A helical minibinder against the selenocysteine-specific elongation factor

The target was the selenocysteine-specific elongation factor of Actinomycetes, the protein that delivers selenocysteine tRNA to the ribosome. Its binding site spanned helices, strands and loops, and was rich in arginine and aspartate, with prolines providing small nonpolar patches among the charges.

Target sequence, possibly a single domain of the factor: MAFRGAGGRVIAPGADGLPPKIRKAVEQVRRDLSAAPFAAPTADRLRELGLDDRALGAAERSGRLWRVGPGIVLLPDAADTAVELLGELDQPFTTSAARERLGTPRRGAPPLLDRLDKAGRTRRLPDDRREIVR

Starting binder, 92 residues: MKKLSKKELKKEKKKEKKFEPLQFIWDTVWGGLTFLAGITMKMIDKINNSKDKKSKKAKKILKKLKKIENKIKELMDELLDETDKLTKKIEK

Predicted structure:
Amino acid sequence: MAFRGAGGRVIAPGADGLPPKIRKAVEQVRRDLSAAPFAAPTADRLRELGLDDRALGAAERSGRLWRVGPGIVLLPDAADTAVELLGELDQPFTTSAARERLGTPRRGAPPLLDRLDKAGRTRRLPDDRREIVR
Amino acid sequence: MKKLSKKELKKEKKKEKKFEPLQFIWDTVWGGLTFLAGITMKMIDKINNSKDKKSKKAKKILKKLKKIENKIKELMDELLDETDKLTKKIEK
């Protein structure tokens, strides 16, 4: 969800509210994801870094991370990267083929694909395969 | 989009009818497991953020919640495996 300025409501720029330790942890996750964009950190890793639900929400609202599903975070541009890589597959493709192409953890592919479907970037076919929407 | 002959279109409609119940079960079960995983993670976060987190009682509850979290993840992995196998069998 992007920030909105509408109807007399105030948007507070810079209201990320991240304490220094949390900001440092978010930047560590961002560096890791820059090197391996679909290797989402484990829930245990996020807990070790102090990145609970509130911290991840703040990181997402500030545009630093993207919460794809419960305990699954990627970079905000991961959707575009995924569409580019999945476009190289034979169309249509399976969830398993997408997982292998992207190198996601096994549980990361279904929620990522659901987000791409909702954004209109992929289309889910009746046989549960998907194709890129051009 | 691929153009289909009349024979191929009829074959695709039969596939669609076979997949419809599987797709519904998948969406329901996967959605339920995802929901439970999320709740379990939030419960763990609440305890870890509480003033009681170091108590013997809180540590015992955390251990049980982590075990439940792992079982839910294992079920999700098994569902992914079985659904992929079934999808491949139906396509034959």

The binder met this surface with two helices. The first ran from the target's P126 and D127, past R124, P110 and P70, to D52 and D53. The second presented acidic side chains to the target's R47, R106, R107 and R129. All structures were predicted, and each outcome reflects a computed rating of the interface rather than a measurement.

Trial 1 made two replacements in the binder's first helix, F to K at position 19 and N to M at position 48, and scored below the starting design. F19 had rested against the target's D127, while N48 had only grazed R47. The variant could not be placed reliably on the target. Loss of the aromatic contact was a plausible cause, but the two effects could not be separated.

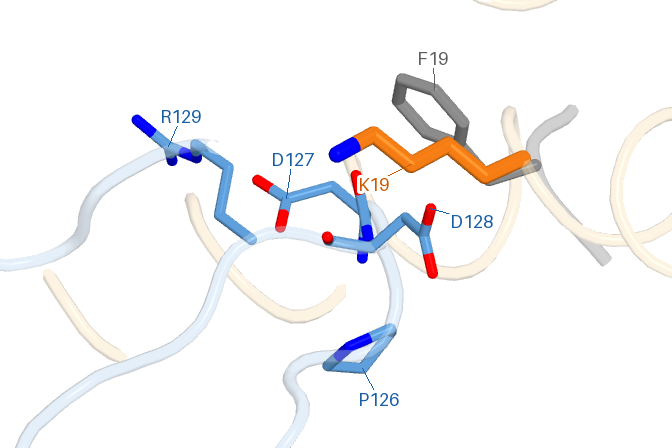
F to K at position 19, overlaid on the earlier pose, with the old side chain gray, the new one orange and target residues P126, D127, D128 and R129 blue. In every panel, a dashed line is a polar contact in that particular model; the text goes by what most predictions agree on, which may be fewer bonds.

Trial 2, K to F at position 73 in the second helix, was predicted to improve binding and became the running best. The lysine had lain against the target's R107, bringing two positive charges together. Phenylalanine kept the contact without the charge. The gain probably came from relieving that repulsion while offering a ring, a good partner for the flat guanidinium group of arginine.

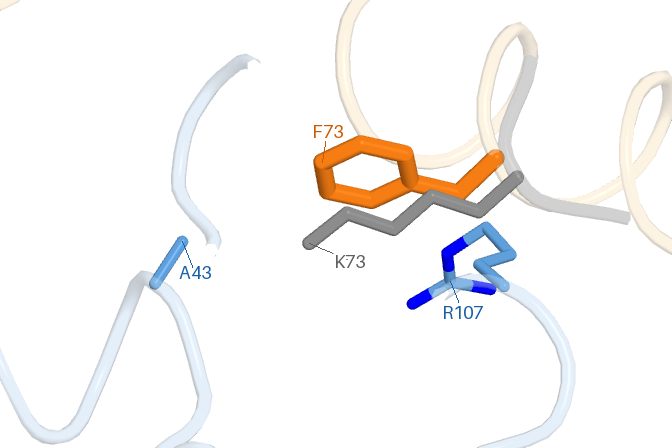
K to F at position 73, with target residues A43 and R107.

Trial 3 combined I to W at position 44 with D to M at position 45 and scored far below the running best. In the first helix, I44 had packed against the target's R47, and D45 had touched D52 while hydrogen bonding to the backbone of D53. No dependable pose emerged afterward. Tryptophan may have been too bulky, or methionine a poor substitute for a hydrogen-bonding carboxylate.

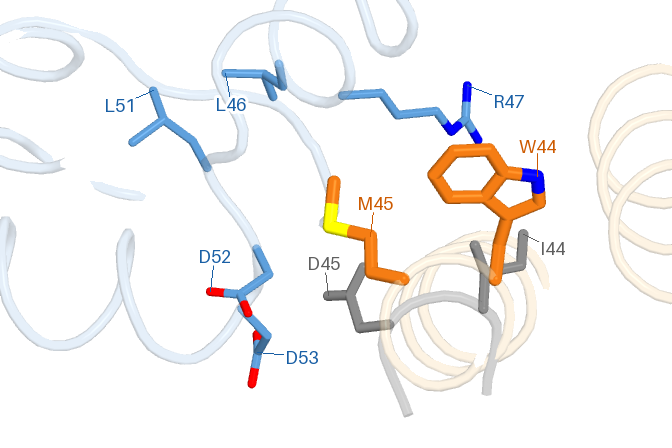
I to W at position 44 and D to M at position 45, with target residues L46, R47, L51, D52 and D53.

In trial 4, Q to N at position 23 and K to Q at position 92 together scored above the running best, and both were kept. Q23, in the first helix, had hydrogen bonded to the target's backbone at L125 and P126; the shorter asparagine bonded to R124 instead. Nearby, the binder's K15 gained a salt bridge to D127, and its L22 and W26 met D128, through packing and a hydrogen bond respectively. Terminal position 92 made no lasting contact in either form, so position 23 seemed the likelier contributor, although it was not tested alone.

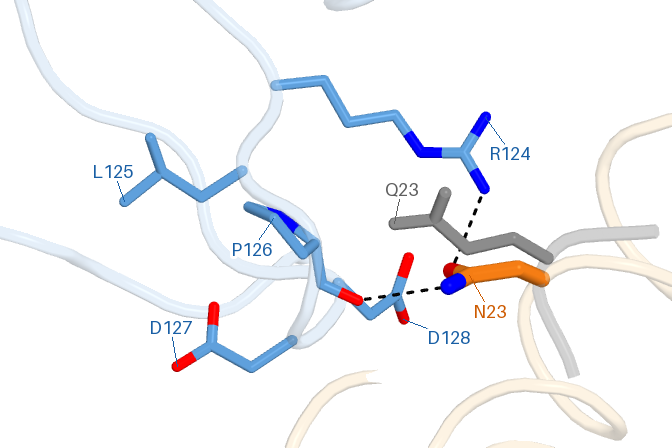
Q to N at position 23, with target residues R124 through D128.

Trial 5, M to I at position 41 in the first helix, was predicted to impair binding. Methionine had covered both P70 and G71 in a target loop, whereas isoleucine reached only P70. A distant salt bridge from the binder's E91 to R129 also disappeared. The long, flexible side chain apparently followed this loop better than a shorter, branched one.

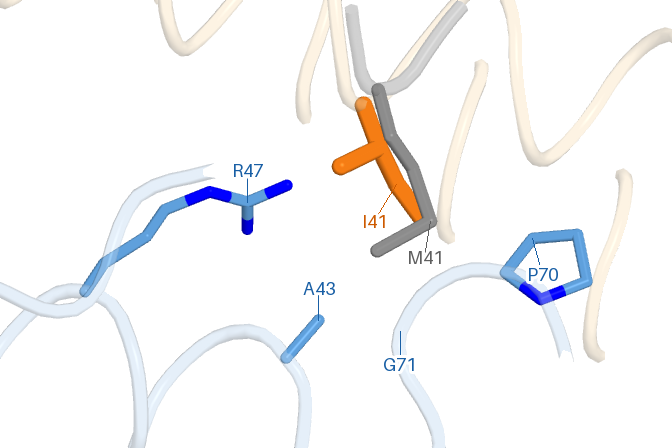
M to I at position 41, with target residues A43, R47, P70 and G71.

Trial 6 changed F to H at position 19 and scored below the running best. Histidine still lay against the target's D127, but the binder's K15, L22 and W26 lost their contacts with D127 and D128. The smaller, more polar ring may have altered how this stretch of helix sat against the loop.

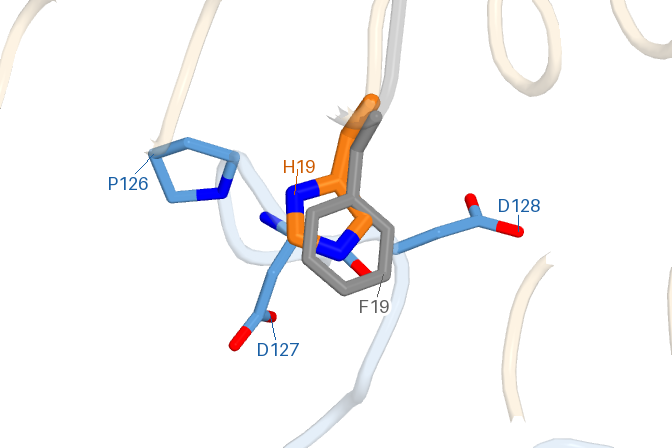
F to H at position 19, with target residues P126, D127 and D128.

Trial 7 paired W to F at position 26 with M to I at position 41 and scored about level with the running best, so neither was adopted. F26, in the first helix, lacked tryptophan's hydrogen bond to the target's D128 and only brushed P110, while I41 again missed G71. Since I41 alone had been unfavorable, F26 may have compensated, although the contacts did not show how.

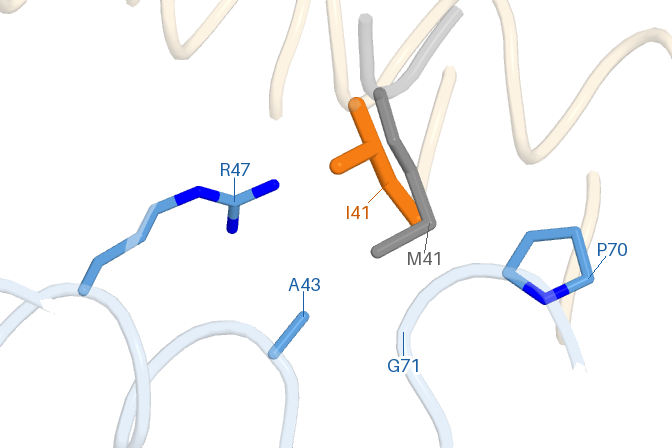
M to I at position 41, with target residues A43, R47, P70 and G71.

Trial 8, M to N at position 41 with F to Q at position 73, was predicted to impair binding severely. The variant had no trustworthy placement. Polar amides had replaced the nonpolar groups covering the target's P70, G71 and R107, which may have weakened the hold of both helices at once.

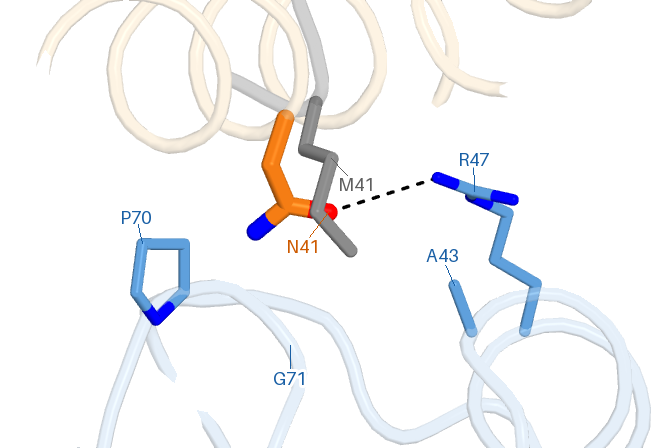
M to N at position 41, with target residues A43, R47, P70 and G71.

In trial 9, F to H at position 19 and D to E at position 84 left predicted binding essentially unchanged, and the running best stood. H19 touched the target's P126 as well as D127. In the second helix, D84 had formed a salt bridge with the target's R99, whereas E84 merely skimmed S96. Glutamate seemed to offset the earlier cost of histidine, but with contacts to R124 and D128 also lost, the reason was unclear.

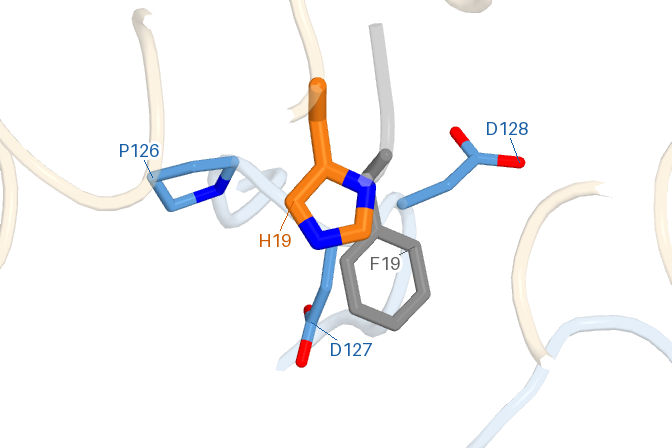
F to H at position 19, with target residues P126, D127 and D128.

Trial 10 introduced K to R at position 42 and M to G at position 76, and scored far below the running best. K42, in the first helix, had scarcely reached the target's D53, while M76, in the second, had packed against R107. The new complex could not be modelled with confidence. Glycine removes side-chain packing and tends to destabilize helices, making it the stronger suspect, though the arginine could not be cleared.

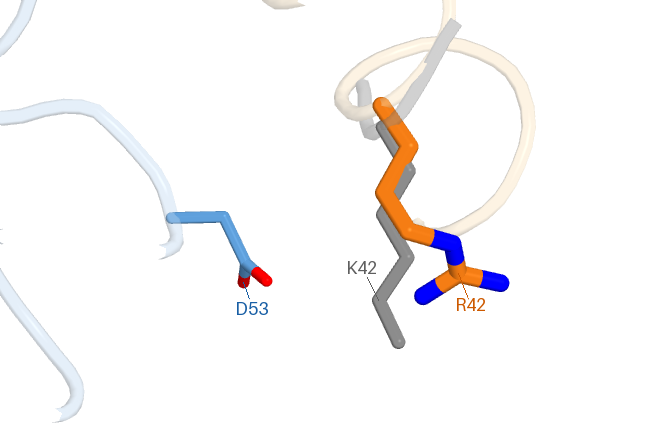
K to R at position 42, with target residue D53.

Trial 11, L to R at position 22 in the first helix, was predicted to impair binding. Leucine had leaned on the target's D128; arginine instead hydrogen bonded to the backbone of D127. Meanwhile the binder's K15, E16 and F19 lost their contacts with P126 and D127. Although a positive charge might seem suited to an acidic loop, the new bond apparently did not repay the disturbance around it.

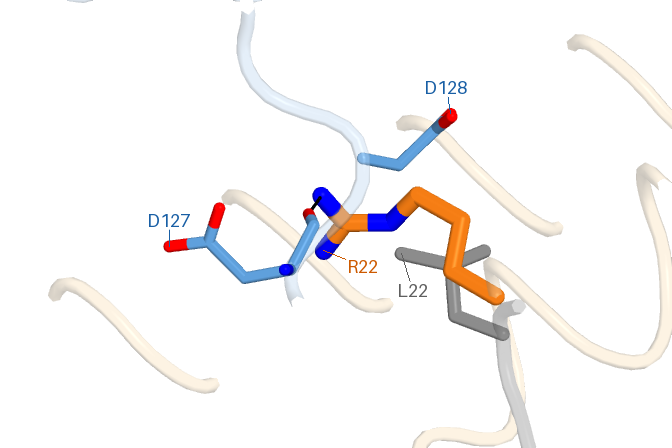
L to R at position 22, with target residues D127 and D128.

With F to D at position 73, trial 12 scored far below the running best. Aspartate remained against the target's R107 and even formed a salt bridge with it, but the binder's L22 and W26 lost their hold on D128. Partly burying a carboxylate costs favorable interactions with water, and this one also sat between the binder's acidic E69 and D77. Either factor could explain why a neutral ring fared better than a complementary charge.

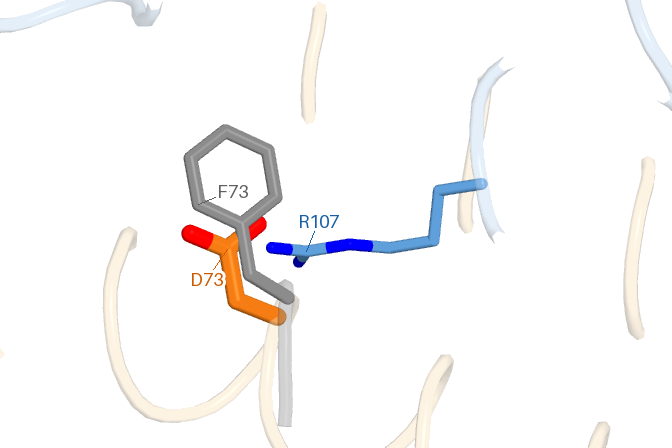
F to D at position 73, with target residue R107.

Trial 13 made the replacements E to Q at position 69 and F to Q at position 73, and was predicted to impair binding greatly. E69 had formed a salt bridge with the target's R47 while lying near the like-charged D44. Neutralizing it would remove the attraction along with the repulsion, though no reliable pose was available to inspect. Both variants carrying Q73 had fared badly, consistent with a preference for the ring beside R107, but each also carried another replacement.

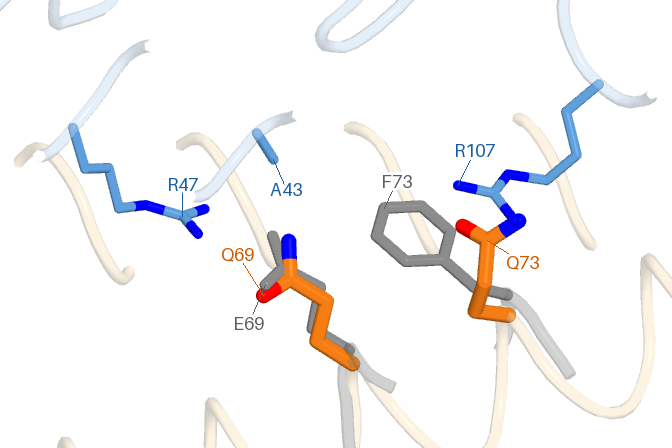
E to Q at position 69 and F to Q at position 73, overlaid on the earlier pose, with target residues A43, R47 and R107.

Trial 14, A to L at position 37, scored above the running best and took its place. Alanine had made no persistent contact, whereas leucine reached the target's P70, joining T34 and M41 from neighboring turns of the first helix. The binder's K42 also gained a salt bridge to D53. Leucine probably filled unused space beside the proline ring, extending an existing nonpolar patch.

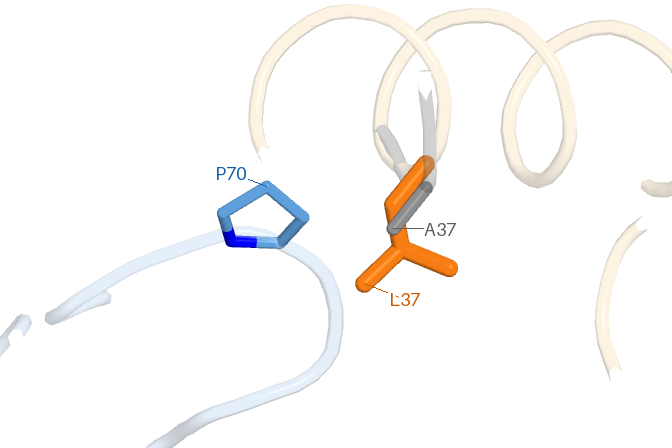
A to L at position 37, with target residue P70.

In trial 15, L to I at position 22 and D to N at position 77 were together predicted to impair binding. Isoleucine preserved the packing on the target's D128. In the second helix, asparagine gave up the salt bridge to R107 for a glancing contact with R106, and the binder's L80 also parted from R107. The lost charge offered the more direct explanation, though a cost from isoleucine remained possible.

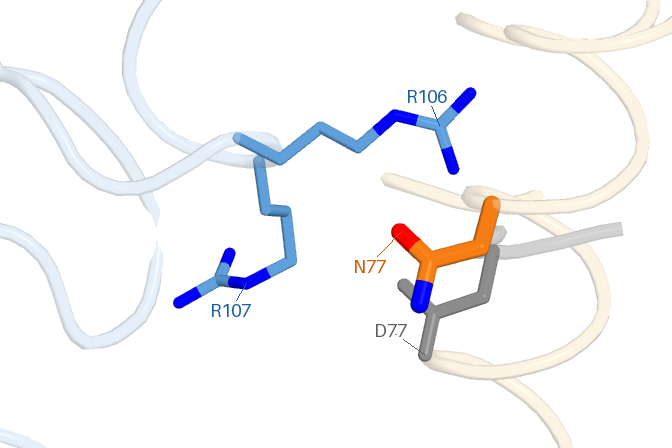
D to N at position 77, with target residues R106 and R107.

Trial 16 joined K to R at position 14 with W to F at position 26. The pair was predicted to improve binding and was carried forward. Position 14, in the first helix, had no stable target contact before or after. F26 kept the packing on the target's P110 but lost the hydrogen bond to D128, and the binder's W30 gained contact with R107. The smaller ring may have let its neighbor settle closer, although the gain could not be assigned to either replacement alone.

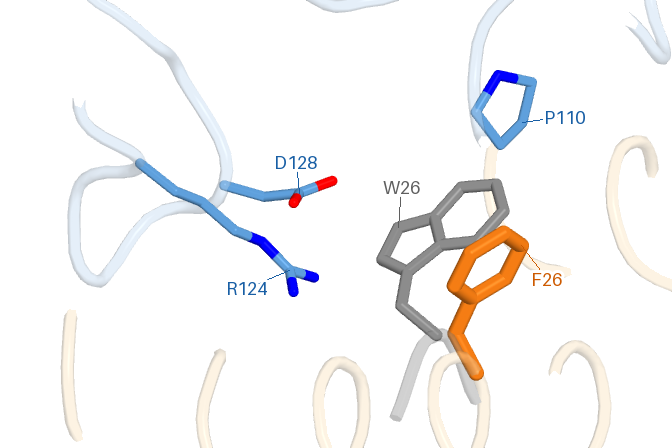
W to F at position 26, with target residues P110, R124 and D128.

Trial 17, W to F at position 30 with D to L at position 45, scored far below the running best. W30 had spanned the target's R107 and P110, and D45 had held the backbone of D53; where their successors sat was uncertain. As in trial 3, a nonpolar residue at position 45 accompanied a large decline. This suggested that the hydrogen bond mattered, though shrinking the ring at position 30 could also have been responsible.

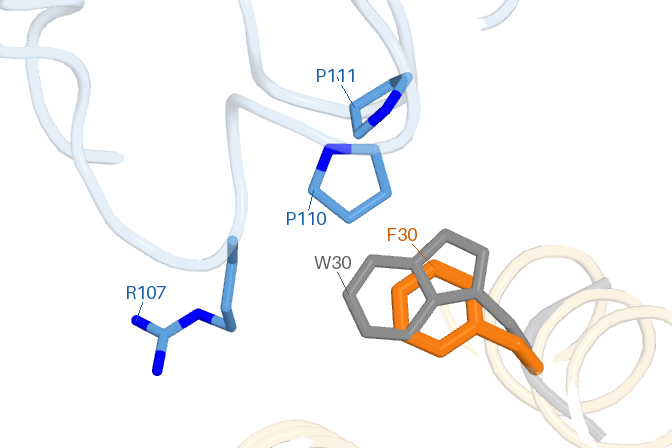
W to F at position 30, overlaid on the earlier pose, with target residues R107, P110 and P111.

Trial 18 combined K to E at position 42 with L to F at position 80 and was predicted to impair binding sharply. The binder adopted a different pose. L80, in the second helix, had packed against the target's R106 and R107, but F80 lay against F3 and R61, and position 42 lost its light contact with D53. Crowding by the ring, or repulsion between glutamate and D53, might have disfavored the original arrangement.

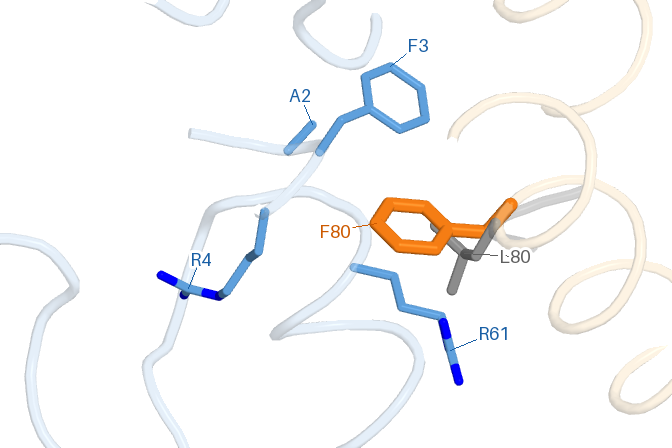
L to F at position 80, with the earlier binder overlaid on the variant's pose and target residues A2, F3, R4 and R61.

Trial 19 changed D to F at position 81 in the second helix and scored below the running best. Aspartate had formed a salt bridge with the target's R106, whereas phenylalanine found no steady partner. The binder's D77 and D84 also lost their salt bridges to R107 and R106. A ring had suited the arginine facing position 73, but here it appeared to disrupt a network of charge pairs.

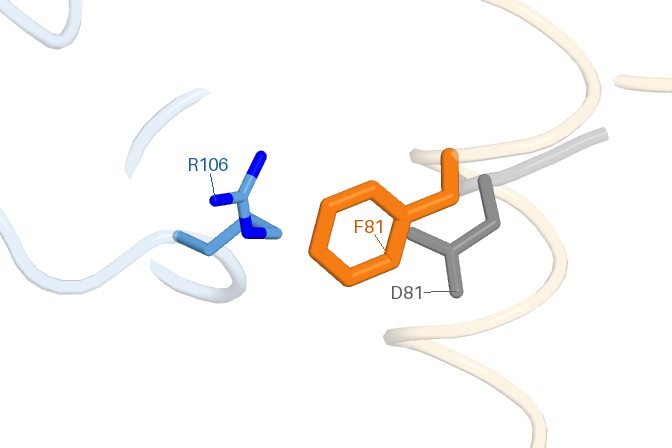
D to F at position 81, with target residue R106.

The best design overall came from trial 16. It scored far above the starting design, and its interface was predicted with confidence. It carried K to R at position 14, Q to N at position 23, W to F at position 26, A to L at position 37, K to F at position 73 and K to Q at position 92.

Final binder: MKKLSKKELKKEKRKEKKFEPLNFIFDTVWGGLTFLLGITMKMIDKINNSKDKKSKKAKKILKKLKKIENKIFELMDELLDETDKLTKKIEQ

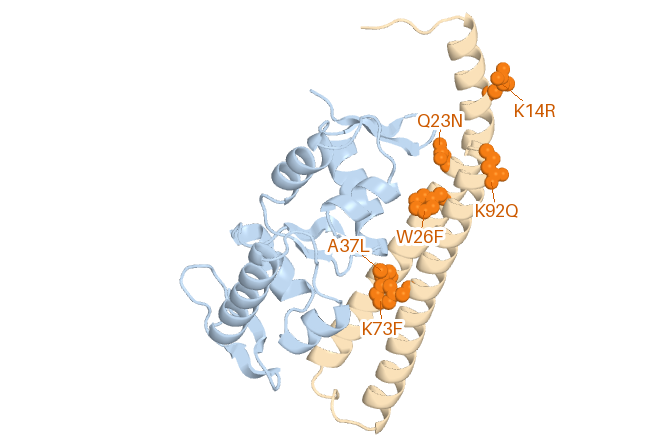
The final complex, with the target pale blue, the binder pale orange and side chains that differ from the start as orange spheres.

Against this target, the predictions favored a first helix that covered the prolines with nonpolar side chains: F26 and W30 on P110, and L37 and the long M41 on P70. Polar contacts flanked this patch, with the binder's N23 now bonded to the backbone of P126, D27 paired with R124, and D45 bonded to the backbone of D53. The favored second helix surrounded the target's R107 with aromatic F73 and nonpolar M76 and L80, and supplied acids at positions 69, 77 and 81 for R47, R107 and R106 respectively.

Single replacements argued against lysine or aspartate at binder position 73, arginine at 22 and phenylalanine at 81. Histidine at 19 and isoleucine at 41 were unfavorable alone, though each was tolerated in one pairing. Paired replacements cautioned, less certainly, against nonpolar residues at 45, glycine at 76, loss of the charge at 77 and a bulky ring at 80. Despite the site's many charges, the predictions favored extending the packing while preserving the salt bridges to R106 and R107, and a new polar bond did not help when neighboring contacts were lost with it.